The starting design was a 116-residue nanobody aimed at a pentatricopeptide repeat-containing protein from cork oak (Quercus suber), possibly just one domain of it.

Target sequence: MVVKTFLGIHCACVHGGLVSEGKEYFRRMSEEFGITPLIQHHGCMVDLFGRAGLIQEARNLVNSMPMDPDVPVWGALLSGSRMHGNIETREIALIEN

Starting nanobody: EVQLVESGGGQVETGGSLRLSCQASGSTSDINLLAWFRQRPGKEREFVATINWFLETITYGSSVKGRFTISRDNAKSTVYLQMNSLKPEDTAVYYCYARANLRRSWGQGTQVTVSS

This is the structural model for those sequences.
């Protein structure tokens, strides 16, 4: 369905490093298609920004979740933090999970 | 640490309106979303509405869409929930939610009672 299509689009953005596109597709999914973002959509966004080295923005994404992050979301943030040496983010992610 | 304070709750007749406020204080600079949840008698806490100013989205729970409007006052770190066409089913404690520095915060809640 449309929800699964957006998961596929965000996955492609992650593989392509398409940060701006991923952010815009997330907005359109919610605002234009009326789809309530699932935790998996949030996780893809965190992964996208984390892999791109945008760790503060990945933190902003976690701070913008209306539900508790699950293990995959914290894992995505942790992976990006390790690449960029953000020990404080890693410790908070482990505690909050 | 972030503290969230709800206000604006009260008692109103069916069809009436109330406006809830949530004011954040403390270390608020990295808050990117504020959400409203509610807990109806005998029920689990449920999502009502959210405004995300990092991703620029607004989302409503299906039971309140079209009746409730969430908005934000950037200058005052305050988010509002305008509740119109209230029904007895909207009777609940309404909670403000935010996440800052990766840690969630809940307000103490404000009671909304909608009488027949």
């Amino acid at each position: 369905m449309v929800v699964k299509t957006f998961l596929g689009i965000h996955c492609a953005c992650v593989h392509g490093g398409l940060v701006s596109e991923g952010k815009e597709y997330f907005r359109r999914m919610s605002e234009e298609f009326g789809i309530t973002p699932l935790i998996q959509h949030h996780g893809c966004m965190v992964d996208l920004f984390g892999r791109a080295g945008l760790i503060q923005e990945a933190r902003n994404l976690v701070n913008s979740m209306p539900m508790d992050p699950d293990v995959p979301v914290w894992g995505a943030l942790l992976s990006g933090s390790r690449m960029h040496g953000n020990i404080e983010t890693r410790e908070i992610a482990l505690i909050e999970n | 640490e972030v503290q969230l304070v709800e206000s604006g709750g009260g008692q109103v007749e069916t069809g009436g309106s109330l406006r809830l406020s949530c004011q954040a204080s403390g270390s608020t600079s990295d808050i990117n979303l504020l959400a409203w949840f509610r807990q109806r008698p005998g029920k689990e806490r449920e999502f009502v509405a959210t405004i995300n100013w990092f991703l620029e989205t607004i989302t409503y729970g299906s039971s309140v869409k079209g009746r409730f409007t969430i908005s934000r006052d950037n200058a005052k770190s305050t988010v509002y929930l305008q509740m119109n066409s209230l029904k007895p089913e909207d009777t609940a404690v309404y909670y403000c939610y935010a996440r800052a520095n990766l840690r969630r915060s809940w307000g103490q809640g404000t009671q909304v009672t909608v009488s027949s």

Numbering is sequential along each chain, rather than following an antibody scheme. All structures and binding effects here are model predictions, not experimental findings.

The nanobody sat across the target's helix from Glu57 to Ser64 and the loop after it. In CDR1, Leu33 lay against target Ser64, Met65 and Pro66. CDR2 reached toward a second helix, with Leu55 on target Lys23, Phe26 and Leu61. In CDR3, Leu102 packed against target Arg59, Val62, Trp74 and Leu77, while Arg99 and Arg104 formed salt bridges with target Asp68. Each step substituted binder residues in the working design, meaning the best one so far.

## Step 1: positions 33 and 55

With valine in place of Leu33 and tyrosine in place of Leu55, the modelled interaction got weaker. Both kept the same target neighbours, but the binder's Asn52 lost a hydrogen bond to target Ser64 and Phe54 left target Glu57. New contacts formed elsewhere, so the cause was unclear. The starting design stayed.

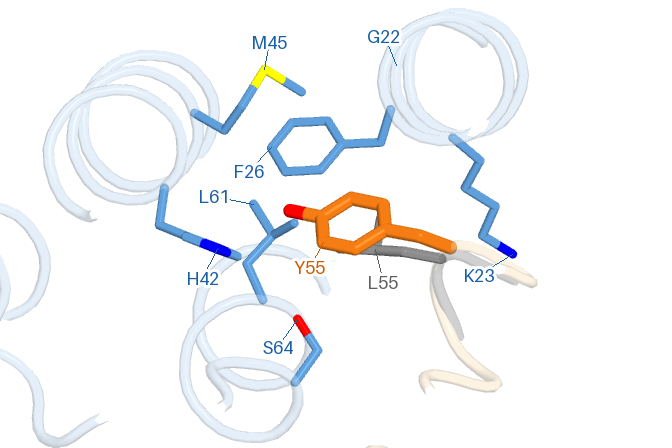
Tyrosine in place of Leu55 near target Lys23, Phe26 and Leu61, with the old side chain gray, the new one orange and target residues blue. In every panel, a dashed line is a polar contact in that particular model; only those that persist from model to model count as bonds in the text.

## Step 2: positions 55 and 99

Valine in place of Leu55 and histidine in place of Arg99 were predicted to diminish binding sharply. No reliable pose emerged. Valine has less reach toward the target's Phe26 and Leu61, and histidine, short and mostly neutral, is a poor partner for its Asp68. Either could have been responsible.

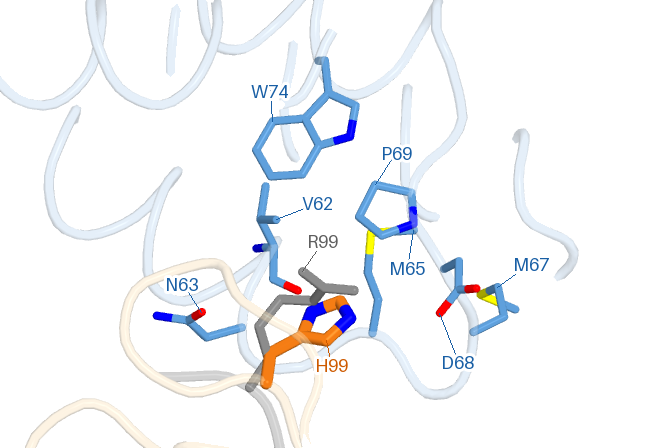
Histidine in place of Arg99 near target Asn63, Asp68 and Pro69.

## Step 3: positions 32 and 99

Threonine in place of Asn32, with histidine in place of Arg99, made the modelled interaction much weaker. The model could not settle on a placement. Asn32 had rested on target Asn60 and Ser64, where a branched residue might fit awkwardly, though losing Arg99's charge was an equally plausible cause.

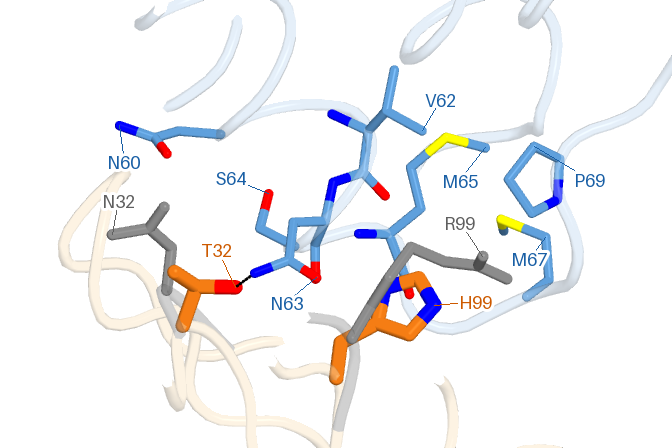
Threonine in place of Asn32 and histidine in place of Arg99, with target Asn60, Asn63 and Ser64.

## Step 4: positions 32 and 102

Glycine in place of Asn32 and phenylalanine in place of Leu102 were predicted to boost binding. Gly32 only grazed the target. Phe102 kept leucine's contacts with target Arg59, Val62 and Trp74 and its backbone hydrogen bond to Asn63, while trading Leu77 for packing on Asn63 and Ile92. A broad ring plausibly suited this largely hydrophobic patch, and glycine may have eased CDR1's fit, but their contributions could not be separated.

Elsewhere, the binder's Leu55 gained target Met45, and Arg99 gained a hydrogen bond to the backbone of target Met65. Both substitutions entered the working design.

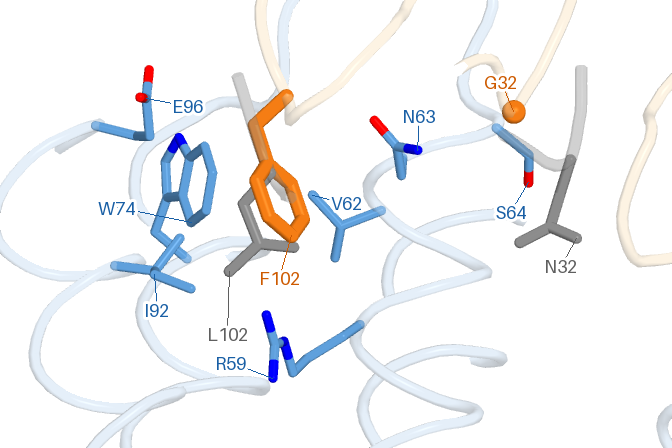
Phenylalanine in place of Leu102 and glycine in place of Asn32, with target Arg59, Val62, Ser64, Trp74 and Ile92.

## Step 5: positions 33 and 55

The modelled interaction became far weaker with tyrosine in place of Leu33 and phenylalanine in place of Leu55. The pose was uncertain. The leucines had fitted against the target's Ser64 to Pro66 stretch and its Phe26, Met45 and Leu61 cluster, where rigid rings may have been too bulky.

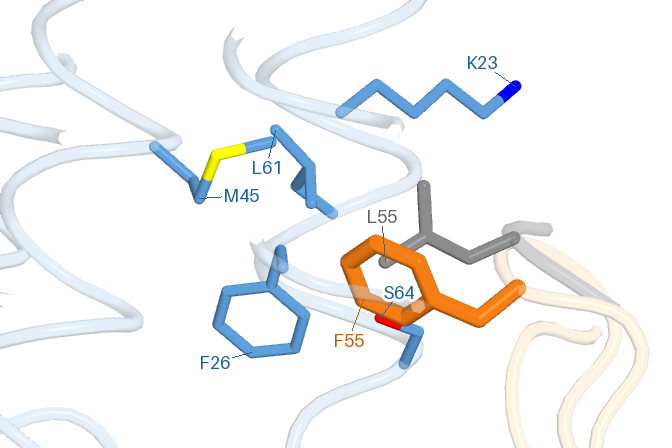
Phenylalanine in place of Leu55 near target Phe26, Met45 and Leu61.

## Step 6: positions 57 and 58

Putting phenylalanine in place of both Thr57 and Ile58 diminished predicted binding. In CDR2, Phe57 gained target Phe26 but left Glu31, and position 58 kept its backbone hydrogen bond to target Glu31 while losing the one to Ser30. The rings may have nudged the loop, since Leu55 also left target Met45. Neither was kept.

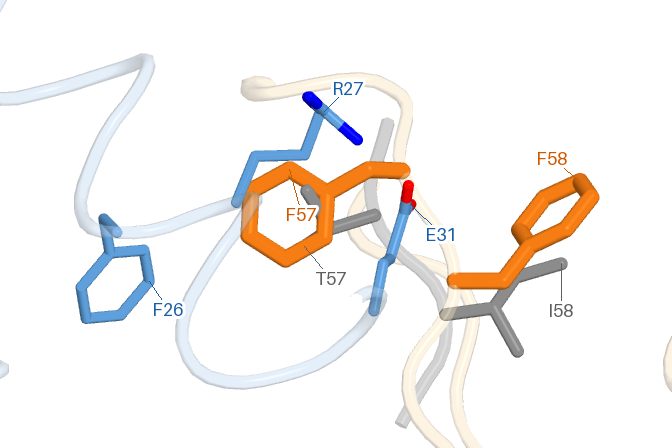
Phenylalanine in place of Thr57 and Ile58, beside target Phe26, Arg27 and Glu31.

## Step 7: positions 52 and 103

Threonine in place of Asn52 and lysine in place of Arg103 left predicted binding about the same. Thr52 packed on target Ser64 without asparagine's hydrogen bonds, and Lys103 lost the salt bridge that arginine had made with target Glu96. A new backbone hydrogen bond from Gly32 to target Ser64 may have compensated. The working design was unchanged.

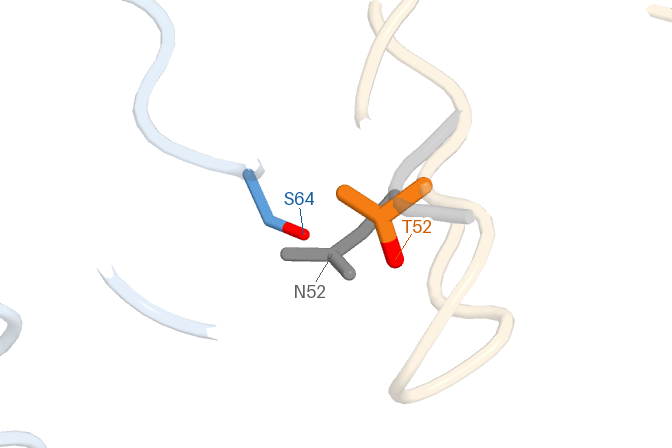
Threonine in place of Asn52 beside target Ser64.

## Step 8: positions 55 and 97

Alanine in place of Leu55 and serine in place of Tyr97 weakened the modelled interaction greatly. No dependable pose remained. Both removed packing surface: alanine has little to offer the target's Phe26 cluster, and serine lacks the ring that CDR3 had laid against target Pro66.

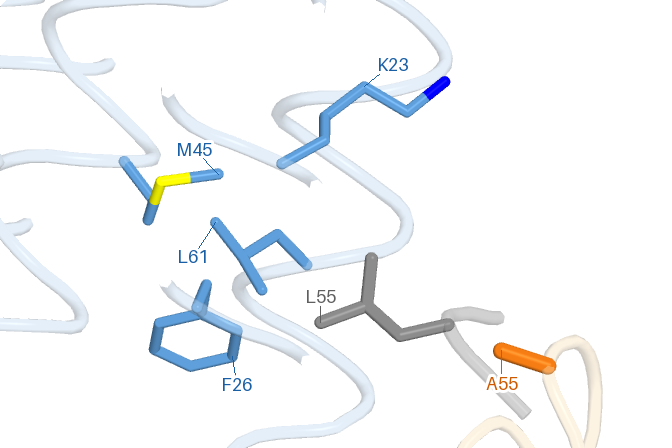
Alanine in place of Leu55 near target Phe26, Met45 and Leu61.

## Step 9: positions 33 and 102

Isoleucine in place of both Leu33 and Phe102 was predicted to diminish binding substantially. Ile33 kept all of leucine's target neighbours, whereas Ile102 held Val62, Asn63 and Trp74 but lost Arg59 and Ile92. That suggested the smaller, branched side chain covered the patch poorly.

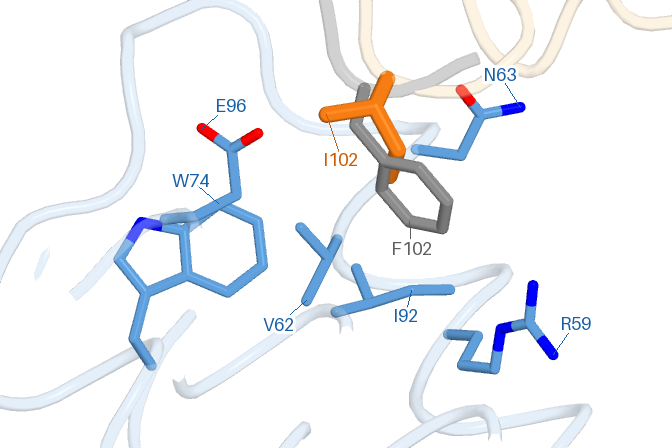
Isoleucine in place of Phe102 near target Arg59, Val62, Trp74 and Ile92.

## Step 10: positions 55 and 58

With alanine in place of Leu55 and leucine in place of Ile58, the modelled interaction was much weaker. The complex could not be placed with confidence. Ile58 had bound target Ser30 and Glu31 through its backbone, which leucine shares, so the lost bulk at 55 was the likelier cause.

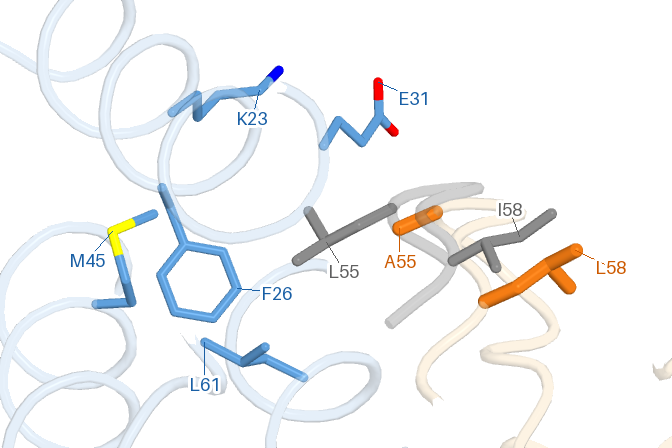
Alanine in place of Leu55 and leucine in place of Ile58, with target Phe26, Glu31 and Leu61.

## Step 11: positions 101 and 102

Predicted binding fell steeply with aspartate in place of Asn101 and valine in place of Phe102. The model found no convincing pose. Both old residues had made backbone hydrogen bonds to target Asn63. Valine probably underfilled the patch by target Trp74, while the effect of aspartate's charge was unknown.

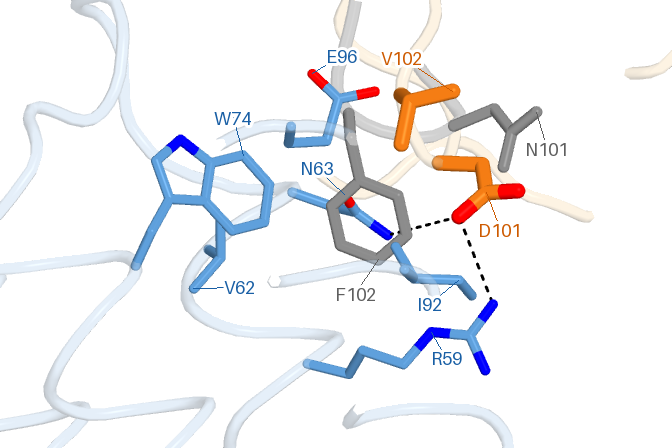
Aspartate in place of Asn101 and valine in place of Phe102, with target Arg59, Asn63 and Trp74.

## Step 12: positions 97 and 99

Methionine in place of Tyr97 and phenylalanine in place of Arg99 made the modelled interaction far weaker. Its geometry was left in doubt. Methionine has no ring for target Pro66, and phenylalanine can neither pair with target Asp68 nor donate side-chain hydrogen bonds to the backbone at Met65 and Met67.

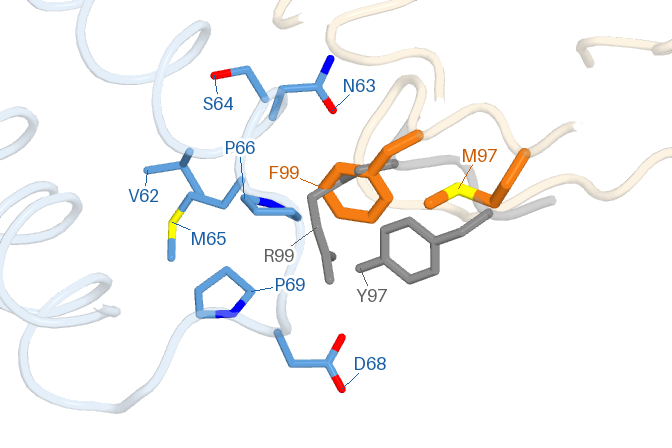
Methionine in place of Tyr97 and phenylalanine in place of Arg99, with target Met65, Pro66 and Asp68.

## Step 13: positions 33 and 53

The modelled interaction got stronger with isoleucine in place of both Leu33 and Trp53. Ile33 touched the same target residues as leucine, and position 53 in CDR2 made no lasting contact before or after. The binder's framework Phe37 gained target Pro66, and Tyr97 hydrogen-bonded to the backbone of target Met65, although Asn52 lost its bond to the backbone of target Ser64.

A subtle reseating was plausible, but neither substitution could be credited alone. Both were carried forward. The result also pointed to Ile102 as the main problem in step 9.

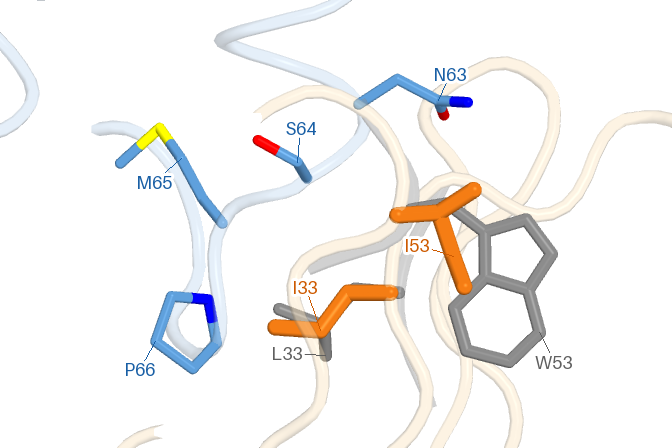
Isoleucine in place of Leu33 and Trp53, with target Ser64, Met65 and Pro66.

## Step 14: positions 99 and 100

Methionine in place of Arg99 and proline in place of Ala100 were predicted to diminish binding greatly. Met99 still packed on target Asn63 but lost the Asp68 salt bridge and both hydrogen bonds to the target loop, suggesting that length alone was insufficient. Pro100, like alanine, only brushed target Asn63, yet may have distorted CDR3, since Asn101 lost its backbone bond to that residue.

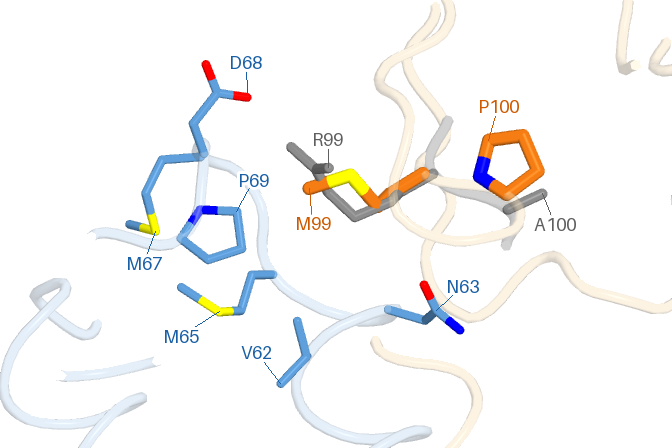
Methionine in place of Arg99 and proline in place of Ala100, with target Asn63, Met65, Met67 and Asp68.

## Step 15: positions 33 and 54

Tryptophan in place of Ile33 and arginine in place of Phe54 left the modelled interaction much weaker. No trustworthy pose resulted. Tryptophan may have crowded target Pro66, while arginine put a charge where CDR2's ring had covered target Glu57, Asn60 and Leu61.

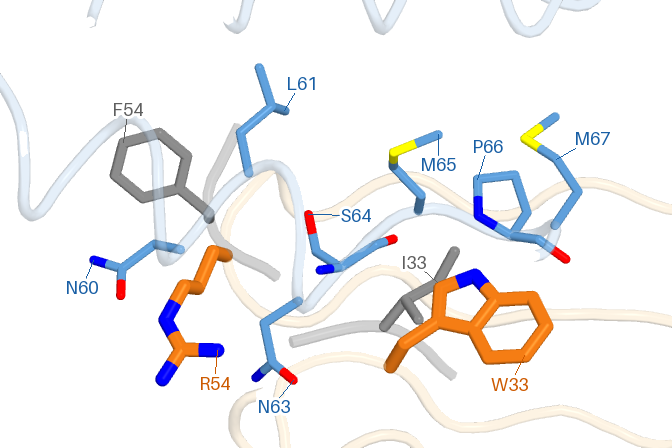
Tryptophan in place of Ile33 and arginine in place of Phe54, with target Asn60, Leu61, Ser64 and Pro66.

## Step 16: positions 57 and 101

Predicted binding hardly changed with histidine in place of both Thr57 and Asn101. His57 added target Phe26 while retaining Arg27 and Glu31, and His101 kept the backbone bond to target Asn63. The gain was perhaps offset by Leu55 leaving target Met45 and Ile58 losing its bond to target Glu31. Neither was adopted.

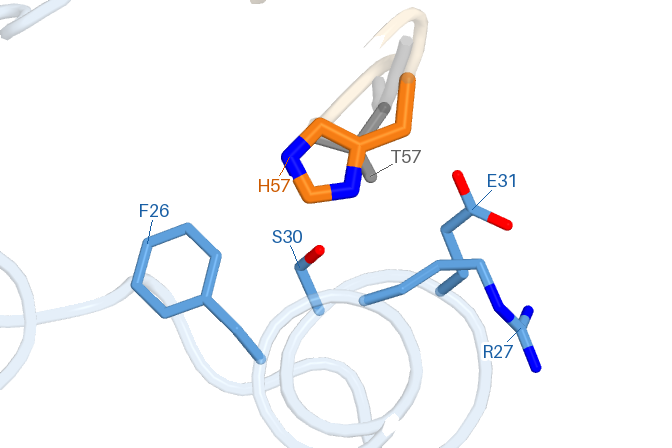
Histidine in place of Thr57 near target Phe26, Arg27 and Glu31.

## Step 17: positions 32 and 100

Alanine in place of Gly32 and valine in place of Ala100 sharply diminished predicted binding. Ala32 packed against target Asn63 and Ser64, while Val100 still only skimmed Asn63. Despite new contacts elsewhere, the binder's Asp30 lost its backbone bond to target Asn63 and Phe37 left target Pro66. Even this little extra bulk may have shifted the binder.

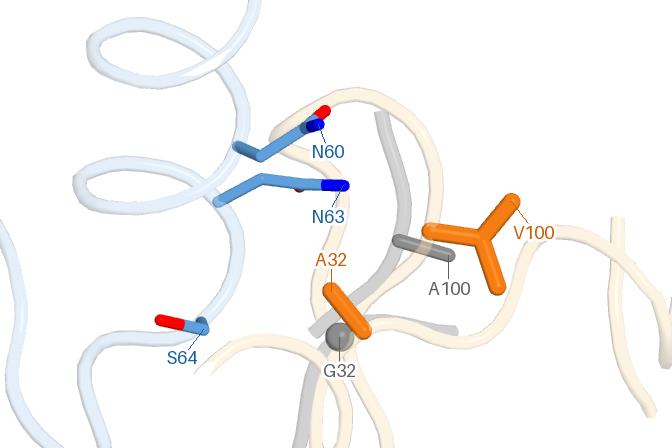
Alanine in place of Gly32 and valine in place of Ala100, with target Asn60, Asn63 and Ser64.

## Step 18: positions 54 and 99

With tryptophan in place of Phe54 and histidine in place of Arg99, the modelled interaction got far weaker. The pose was unresolved. The larger ring might have fitted poorly by target Leu61, but losing arginine's bonds to the target's Met65 to Asp68 loop was the recurring suspect.

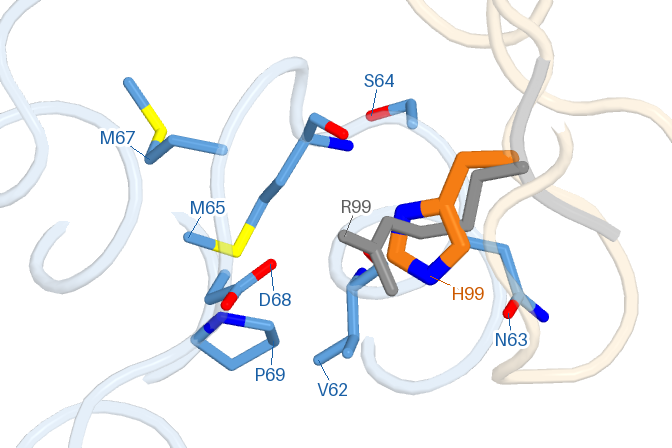
Histidine in place of Arg99 near target Met65, Met67 and Asp68.

## What the predictions favor

The best design came from step 13 and carried Gly32, Ile33, Ile53 and Phe102. Its modelled interaction was much stronger than the starting design's, with moderate confidence in the interface.

Final nanobody: EVQLVESGGGQVETGGSLRLSCQASGSTSDIGILAWFRQRPGKEREFVATINIFLETITYGSSVKGRFTISRDNAKSTVYLQMNSLKPEDTAVYYCYARANFRRSWGQGTQVTVSS

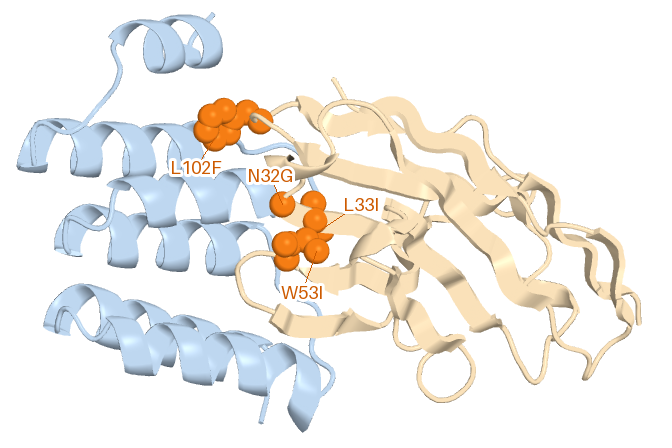
The whole final complex, with the target pale blue, the binder pale orange and side chains that differ from the start as orange spheres.

Because substitutions came in pairs, each preference is an inference. The predictions favored arginine at binder position 99, bonding to the target's loop backbone and joining Arg104 at target Asp68. They favored phenylalanine at 102 over target Arg59, Val62 and Trp74, and leucine at 55 against target Phe26, Met45 and Leu61, with Phe54 alongside. Around target Pro66, they favored a medium aliphatic residue at 33 and tyrosine at 97. Binder positions 30, 101 and 102 held target Asn63 through backbone hydrogen bonds, with small residues preferred nearby at 32 and 100.

Positions 52, 57, 101 and 103 tolerated some change. The predictions argued against replacing Arg99, shrinking or enlarging Leu55, putting an aromatic ring at 33, using valine or isoleucine at 102, and adding bulk at 32 and 100.